Side-chain choices in a minibinder against a transporter

The target is a transporter, or possibly one domain of it, with this sequence: MTIVKILELVGSSDNSWDDAVKNALADASKTVKHIVGIDVLGFKAEVADNKIANYKAHVKVAFSVER

The site spans a helical face carrying target Trp17, Asp18, Val21, Lys22 and Leu25, and neighboring strands that include Val4, Ile6, the stretch from Val36 to Leu41, and Phe43. The binder is a 93-residue helical minibinder that meets this surface mainly with its first two helices, and it starts as: SSDEEARKYVEGMVKGFVKRTNNQIDAALKLFKEDRSKETKEFILSELENRRSAVRLVFDFYRGNPLYAESAKRKKALLKRYDQAIEYVKSVQ

Predicted complex (target, then binder):
Amino acid sequence: MTIVKILELVGSSDNSWDDAVKNALADASKTVKHIVGIDVLGFKAEVADNKIANYKAHVKVAFSVER
Amino acid sequence: SSDEEARKYVEGMVKGFVKRTNNQIDAALKLFKEDRSKETKEFILSELENRRSAVRLVFDFYRGNPLYAESAKRKKALLKRYDQAIEYVKSVQ
Repeated sequence: MTIVKILELVGSSDNSWDDAVKNALADASKTVKHIVGIDVLGFKAEVADNKIANYKAHVKVAFSVER
Repeated sequence: SSDEEARKYVEGMVKGFVKRTNNQIDAALKLFKEDRSKETKEFILSELENRRSAVRLVFDFYRGNPLYAESAKRKKALLKRYDQAIEYVKSVQ
């Protein structure tokens, strides 16, 4: 029996929103196995000196658990 | 029922992502029609490009994934929609 569970994460990067998403997925991969889905819900930024200092991505990762 | 449940969940998640993405395009274009200022134009282009990048990443994750075999078609359609929206906004002074 397969059950789907969700990890909800905010990924972060100084470089880009794409990298923020990839970092969230990489972190989830350290925690769980059998990732079967990803959803990107939104993007945020930390701003300093009128420039984006840090990129944030709101991500949900779906993973399956057997039994 | 369990493997089928996982497949249905992932399909629903992708459909939700697609729906939110299309709604974001609609909302951005509506805001642009209501406010043609330089500041709003720059904000809208940034938001469209960010979500376009998310489309690319999400569907690249599903590339070759048996749980979502239609990913290539949906990716192409959404990216085309984004490209059209971005070009439209750029073309208005």

Every structure and binding effect described here is computed, and none is measured. Each candidate is made from the current lead, initially the starting design, and compared with it. Substitutions always refer to the binder.

What happens with V10I and F17W in the first helix, where Val10 packs on target Val36 and Phe17 grazes target Asp39 and Val40? Predicted affinity decreases, and the candidate has no reliable modelled placement. Both side chains grow, so crowding against the strand is plausible, though either could be responsible.

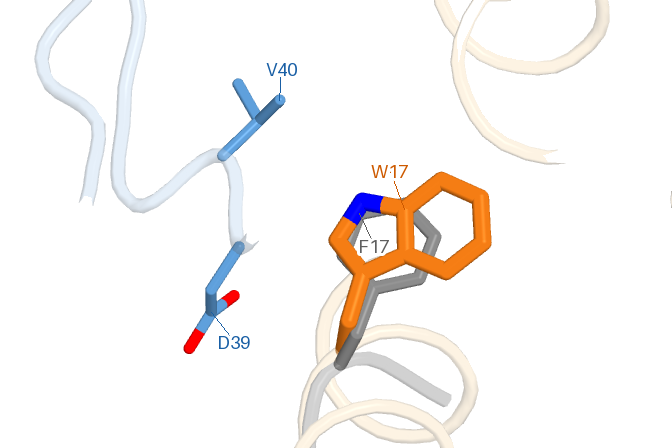
F17W near target Asp39 and Val40, with the old side chain gray, the new one orange and target residues blue. In every panel, a dashed line is a polar contact in that particular model; the text goes by what most predictions agree on, which may be fewer bonds.

How do N50Y, V58W and Y62H fare in the second helix? Binder Asn50 rests on target Trp17, Val58 on target Val40, and Tyr62 on target Gly37 while hydrogen-bonding to the backbone of target Ile38. The result is a large predicted loss, with no trustworthy pose. The added rings may not fit, and the shorter histidine may miss that backbone.

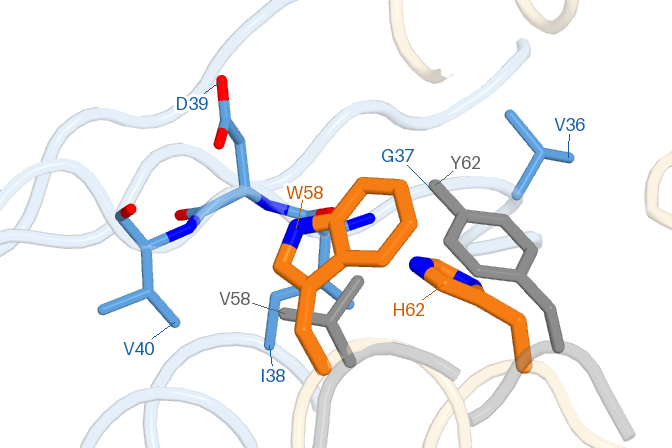
Y62H and V58W, laid onto the earlier pose, near target Val36 to Val40.

What if F17Y, at the light contact with target Asp39 and Val40, accompanies N50Y beside target Trp17? The candidate is far inferior by the score, and its position on the target is uncertain. Both candidates containing Tyr50 fare badly, hinting at limited room there, but neither isolates it.

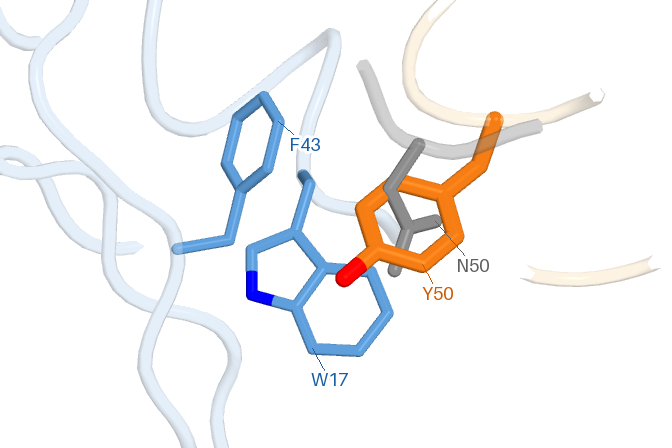
N50Y beside target Trp17 and Phe43.

What comes of M13I, R20H and S53W? Met13 lies across target Gly37, Ile38, Asp39 and Ala62, Arg20 forms a salt bridge with target Asp39, and Ser53 brushes target Asp18. Predicted affinity decreases sharply, and no dependable complex emerges. Isoleucine lacks methionine's flexible reach, histidine is a poor salt-bridge partner, and tryptophan is bulky, so any of them could contribute.

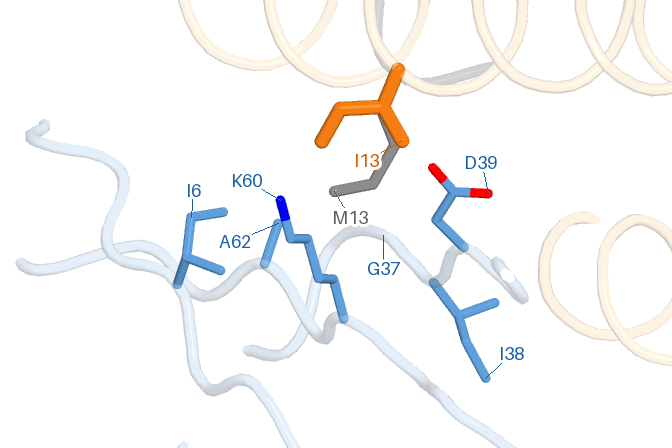
M13I, laid onto the earlier pose, near target Ile6, Gly37, Ile38, Asp39, Lys60 and Ala62.

How does the binder respond to S2E, A6N and Y62V? Ser2 packs on target Met1 and Thr2 and hydrogen-bonds to the latter's backbone, Ala6 skims target Val4, and Tyr62 meets target Gly37 and Ile38. A large predicted loss follows, without a credible binding arrangement. Valine cannot make tyrosine's hydrogen bond, which is one possible cause.

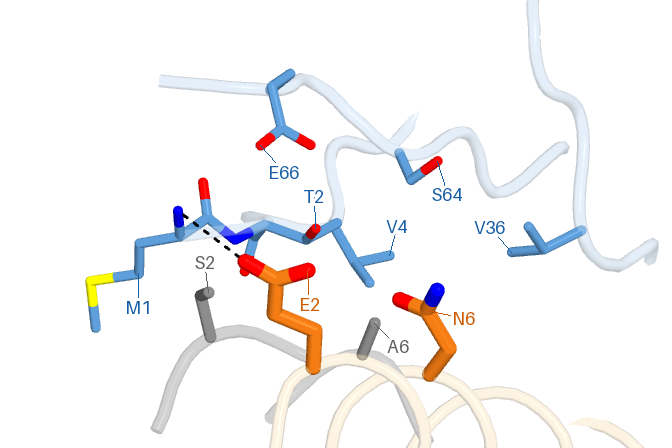
S2E and A6N near target Met1, Thr2, Val4, Val36 and Ser64.

What do Y62E and L67K do, given that Tyr62 sits against target Gly37 and Ile38 and the loop residue Leu67 against target Val36? This pair is far inferior by the score and cannot be placed with confidence. Charged groups are costly to strip of water, and probably suit this largely nonpolar stretch poorly.

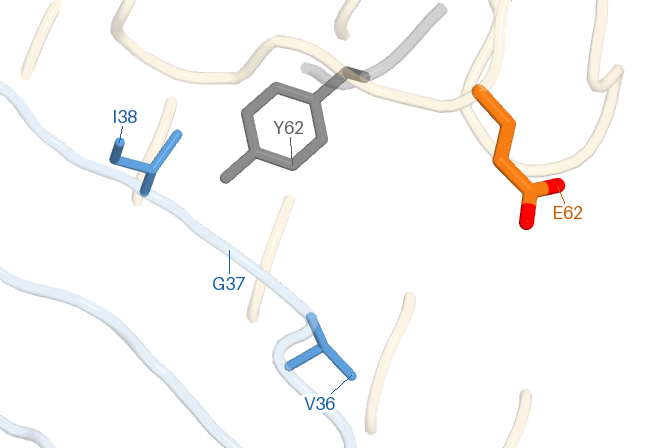
Y62E, laid onto the earlier pose, beside target Val36, Gly37 and Ile38.

Where do D3T, R51Y and Y62F leave the design? Asp3 lightly touches target Thr2, Arg51 lightly touches target Phe43, and Tyr62 bonds to the backbone of target Ile38. Predicted affinity decreases, and the pose is unresolved. Phenylalanine keeps the ring without the hydroxyl, so a missing hydrogen bond may matter, although the other substitutions cloud that reading.

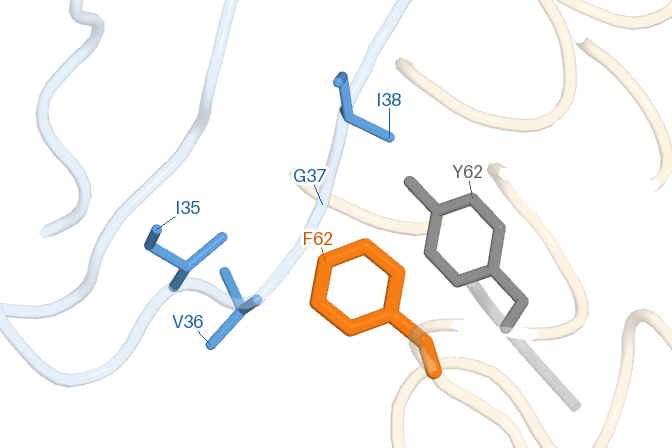
Y62F beside target Ile35 to Ile38.

What is the effect of A6E and F17T, when Ala6 only skims target Val4 and Phe17 only skims target Asp39 and Val40? It is a predicted loss. Glu6 packs on target Val36 and Ser64 and hydrogen-bonds to the serine, while Thr17 hydrogen-bonds to target Asp39. Binder Tyr9 leaves target Ala62. The new bonds may not repay the removal of an aromatic ring, but the contacts do not settle the cause.

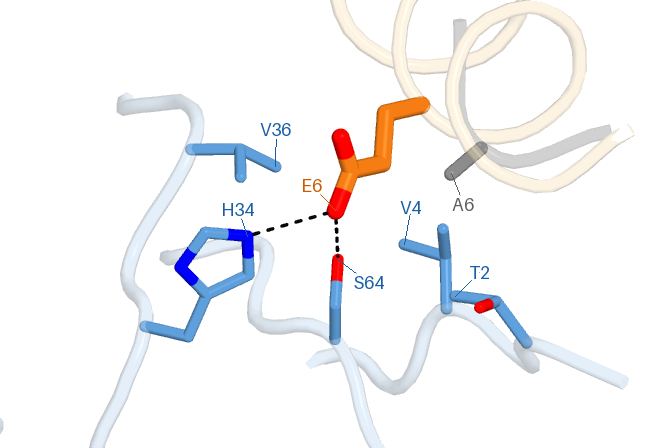
A6E near target Thr2, Val4, His34, Val36 and Ser64.

What about V14I and R51Q, where Val14 has no steady target contact and Arg51 just reaches target Phe43? Predicted affinity increases greatly, and this candidate becomes the current lead. Gln51 packs on target Trp17 and Phe43, while Ile14 still makes no lasting target contact. Binder Gln24 now meets target Phe43, binder Glu47 meets target Trp17, and Met13 shifts from target Gly37 and Ile38 toward Lys60. The shorter, neutral glutamine may fit the aromatic patch better, and isoleucine may improve the binder's own packing, but their shares cannot be separated.

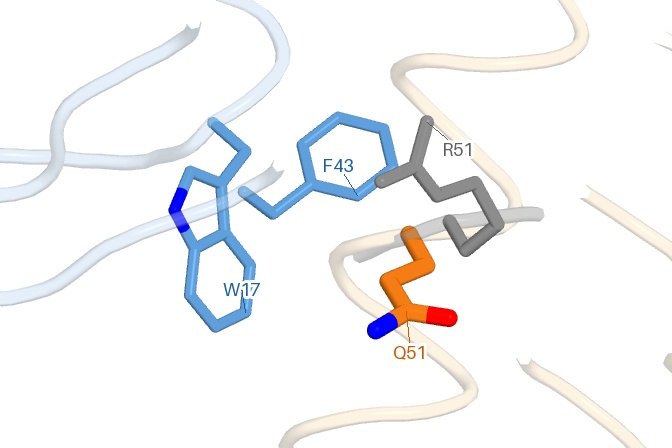
R51Q beside target Trp17 and Phe43, with the old binder laid onto the new pose.

How do S2M and F61I compare, with Ser2 resting on target Thr2 and Phe61 covering target Ile35 to Ile38? They bring a large predicted loss. Met2 hardly reaches target Thr2, and Ile61 keeps target Gly37 and Ile38 but trades Ile35 and Val36 for Leu25. Binder Gln51 and Ala54 also lose target Trp17. A branched side chain probably covers the strand less well than a flat ring.

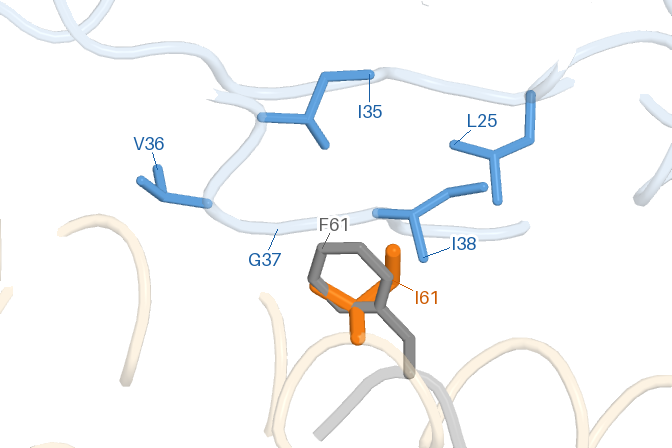
F61I near target Leu25 and Ile35 to Ile38.

What follows from S2L, Y9L and Q24F? Ser2 contacts target Thr2, Tyr9 target Val4 and Ile6, and Gln24 target Phe43. The combination is far inferior by the score. Leu2 packs on target Met1 and Thr2 and Leu9 keeps the tyrosine's partners, but Phe24 finds no steady contact. Binder Arg20 loses target Leu41, and binder Glu47 loses target Trp17. Greater hydrophobicity apparently offers little unless the side chain settles against the target.

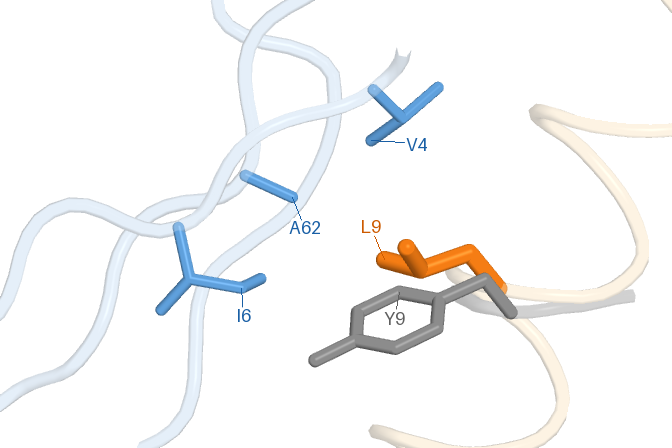
Y9L near target Val4, Ile6 and Ala62.

What results from M13N and V58R, now that Met13 packs on target Asp39, Lys60 and Ala62 and Val58 brushes target Ile38 and Val40? Predicted affinity decreases steeply, leaving no convincing pose. Asparagine gives up nonpolar reach, and arginine brings bulk and charge to a hydrophobic spot, either of which could disturb the fit.

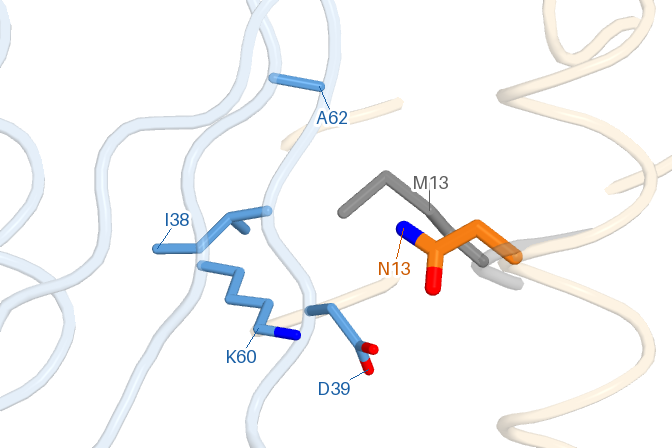
M13N near target Ile38, Asp39, Lys60 and Ala62.

And M13R with Q24Y, changing the residue over target Asp39, Lys60 and Ala62 and the one against target Phe43? The predicted loss is large, and the binder's placement is doubtful. Arginine could in principle pair with target Asp39, but it would also sit near the like charge of target Lys60. The results at position 13 suggest a preference for a flexible, unbranched, nonpolar chain, though it never changes alone.

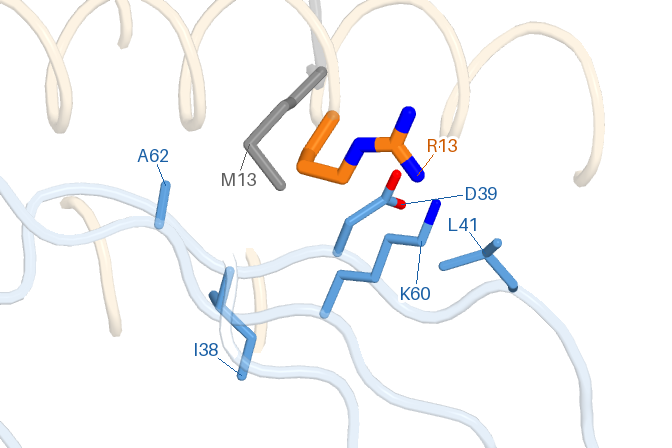
M13R, laid onto the earlier pose, near target Ile38, Asp39, Leu41, Lys60 and Ala62.

How do Y9M and F61G perform, replacing the rings on target Val4 and Ile6 and on target Ile35 to Ile38? By the score the candidate is far inferior, and no firm docking is found. Glycine removes the side chain covering the strand and can loosen a helix, making it a likely contributor.

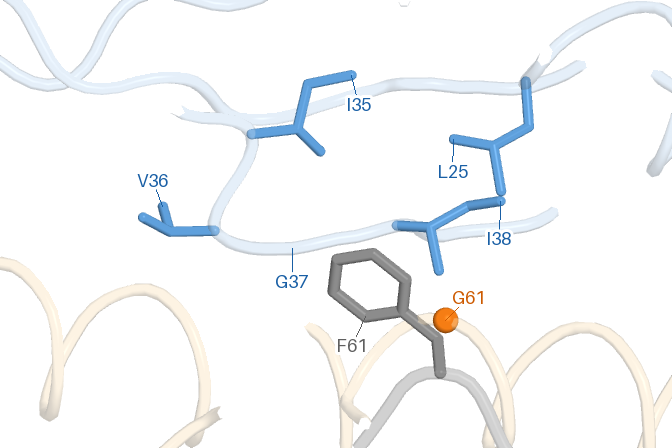
F61G, laid onto the earlier pose, near target Leu25 and Ile35 to Ile38.

What do S2D, A6E and L57F bring? Ser2 touches target Thr2, Ala6 grazes target Val4, and Leu57 packs on target Val21 and Lys22. They give a predicted gain, and all three pass into the current lead. Asp2 packs on target Met1 and Thr2 and hydrogen-bonds to the Thr2 backbone, Glu6 packs on target Val4 and Val36, and Phe57 extends to target Leu25. Fuller coverage may explain the gain. A6E also appeared in a predicted loss alongside F17T, so its own contribution is unclear.

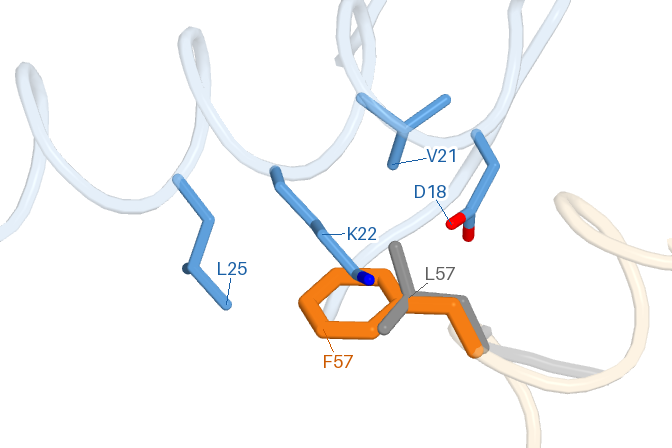
L57F against target Asp18, Val21, Lys22 and Leu25.

What happens under E6I, Y9A and R20F? Glu6 lies on target Val4 and Val36, Tyr9 on target Val4 and Ile6, and Arg20 pairs with target Asp39 while packing on target Leu41. Predicted affinity decreases. Binder Ile6 contacts target Thr2, Val36 and Ser64, Ala9 retains only target Val4, and Phe20 spreads over target Val40 to Phe43. Binder Asp2 also ends up near the like charge of target Glu66. The new packing probably fails to offset the lost ring and salt bridge.

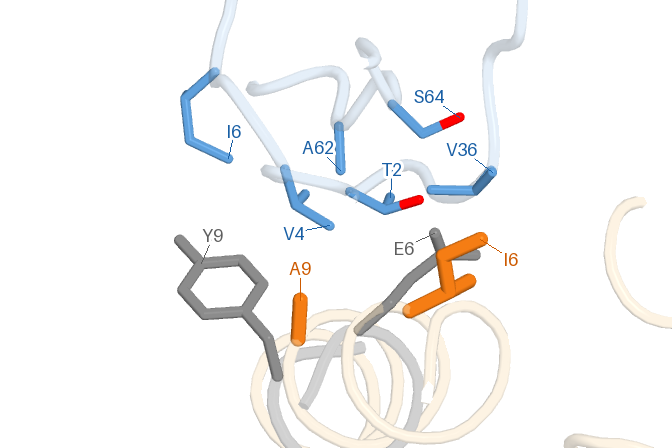
E6I and Y9A near target Thr2, Val4, Ile6, Val36, Ala62 and Ser64.

What is the outcome of E47I and N65K, where Glu47 packs on target Trp17 and the loop residue Asn65 has no regular target partner? Predicted affinity is essentially unchanged, and the current lead stays. Ile47 keeps the tryptophan contact, and Lys65 just grazes target Ile35. Both positions may be peripheral enough to accept different chemistry.

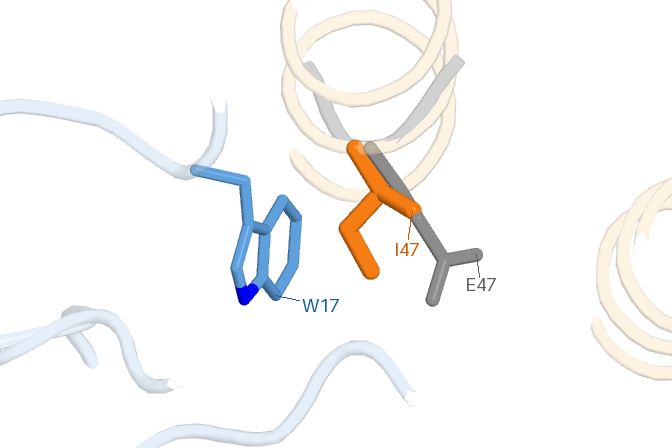
E47I beside target Trp17.

How do F43L and N50G turn out? Binder Phe43 lightly touches target Ile52, while binder Asn50 packs on target Ser16, Trp17 and Tyr55 and hydrogen-bonds to the Trp17 backbone. The candidate is superior by the score and becomes the current lead. Leu43 packs on target Val47, and Gly50 only brushes target Trp17 and Asp18. Binder Glu39 gains packing and a backbone hydrogen bond with target Asn50, and binder Ser53 hydrogen-bonds to target Asp18. Smaller side chains may let the helix seat better, consistent with the predicted losses involving Tyr50, though neither substitution is tested alone.

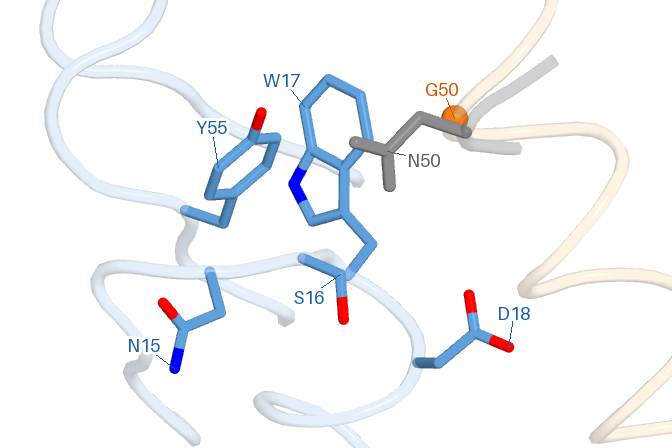
N50G near target Asn15, Ser16, Trp17, Asp18 and Tyr55.

What do A54M, F61M and Y62F produce? Ala54 packs on target Trp17 and Phe43 and shares a backbone hydrogen bond with target Asp18, Phe61 covers target Ile35 to Ile38, and Tyr62 bonds to the backbone of target Ile38. They produce a large predicted loss. Met54 adds target Val21 and Val40, but Met61 leaves the strand for target Leu25. Phe62 spreads over the vacated stretch without the hydrogen bond, and binder Val55 loses target Phe43. The bulkier Met54 may shift the helix, while the other changes probably weaken its hold on the strand.

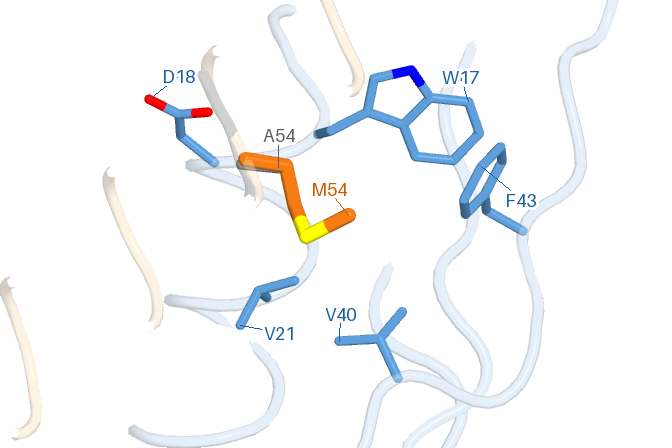
A54M near target Trp17, Asp18, Val21, Val40 and Phe43.

The best design overall carries S2D, A6E, V14I, F43L, N50G, R51Q and L57F. It is far superior to the start by the score, and its interface is predicted with confidence. Its sequence is: SDDEEERKYVEGMIKGFVKRTNNQIDAALKLFKEDRSKETKELILSELEGQRSAVRFVFDFYRGNPLYAESAKRKKALLKRYDQAIEYVKSVQ

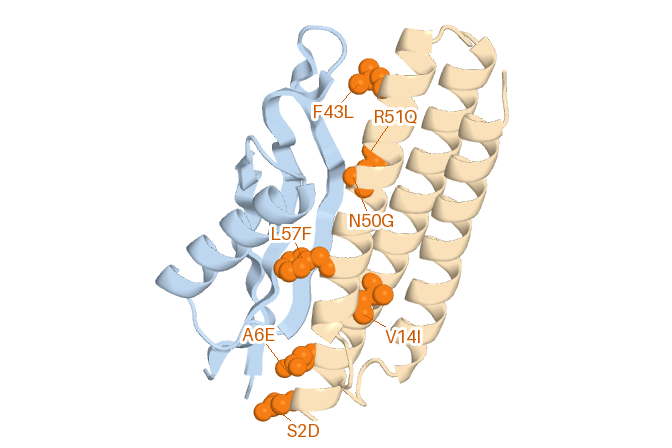
The final complex, with the target pale blue, the binder pale orange and side chains that differ from the start as orange spheres.

The predictions favor broad coverage of the target's strands, although the substitutions come in groups and each position's role is an inference. That means a flat ring at binder position 61 over target Ile35 to Ile38, and tyrosine at 62 to hydrogen-bond with that strand's backbone. In the first helix, they favor keeping Tyr9 on target Val4 and Ile6, the flexible Met13 across target Asp39, Lys60 and Ala62, Phe17 on target Val40, and a positive Arg20 opposite target Asp39.

Around target Trp17 and Phe43, the favored binder residues are small or moderate in size: Gly50, Gln51 and Ala54, with Ser53 bonding to target Asp18 and Leu43 reaching target Val47. Binder Phe57 suits the target helix at Val21 and Lys22, and Asp2 and Glu6 are accommodated near the start of the target chain. The predictions argue against bulky residues at binder positions 50 and 58, charges at 13, 58 and 62, and giving up the rings at 9, 61 and 62 or the salt bridge at 20 in exchange for packing elsewhere.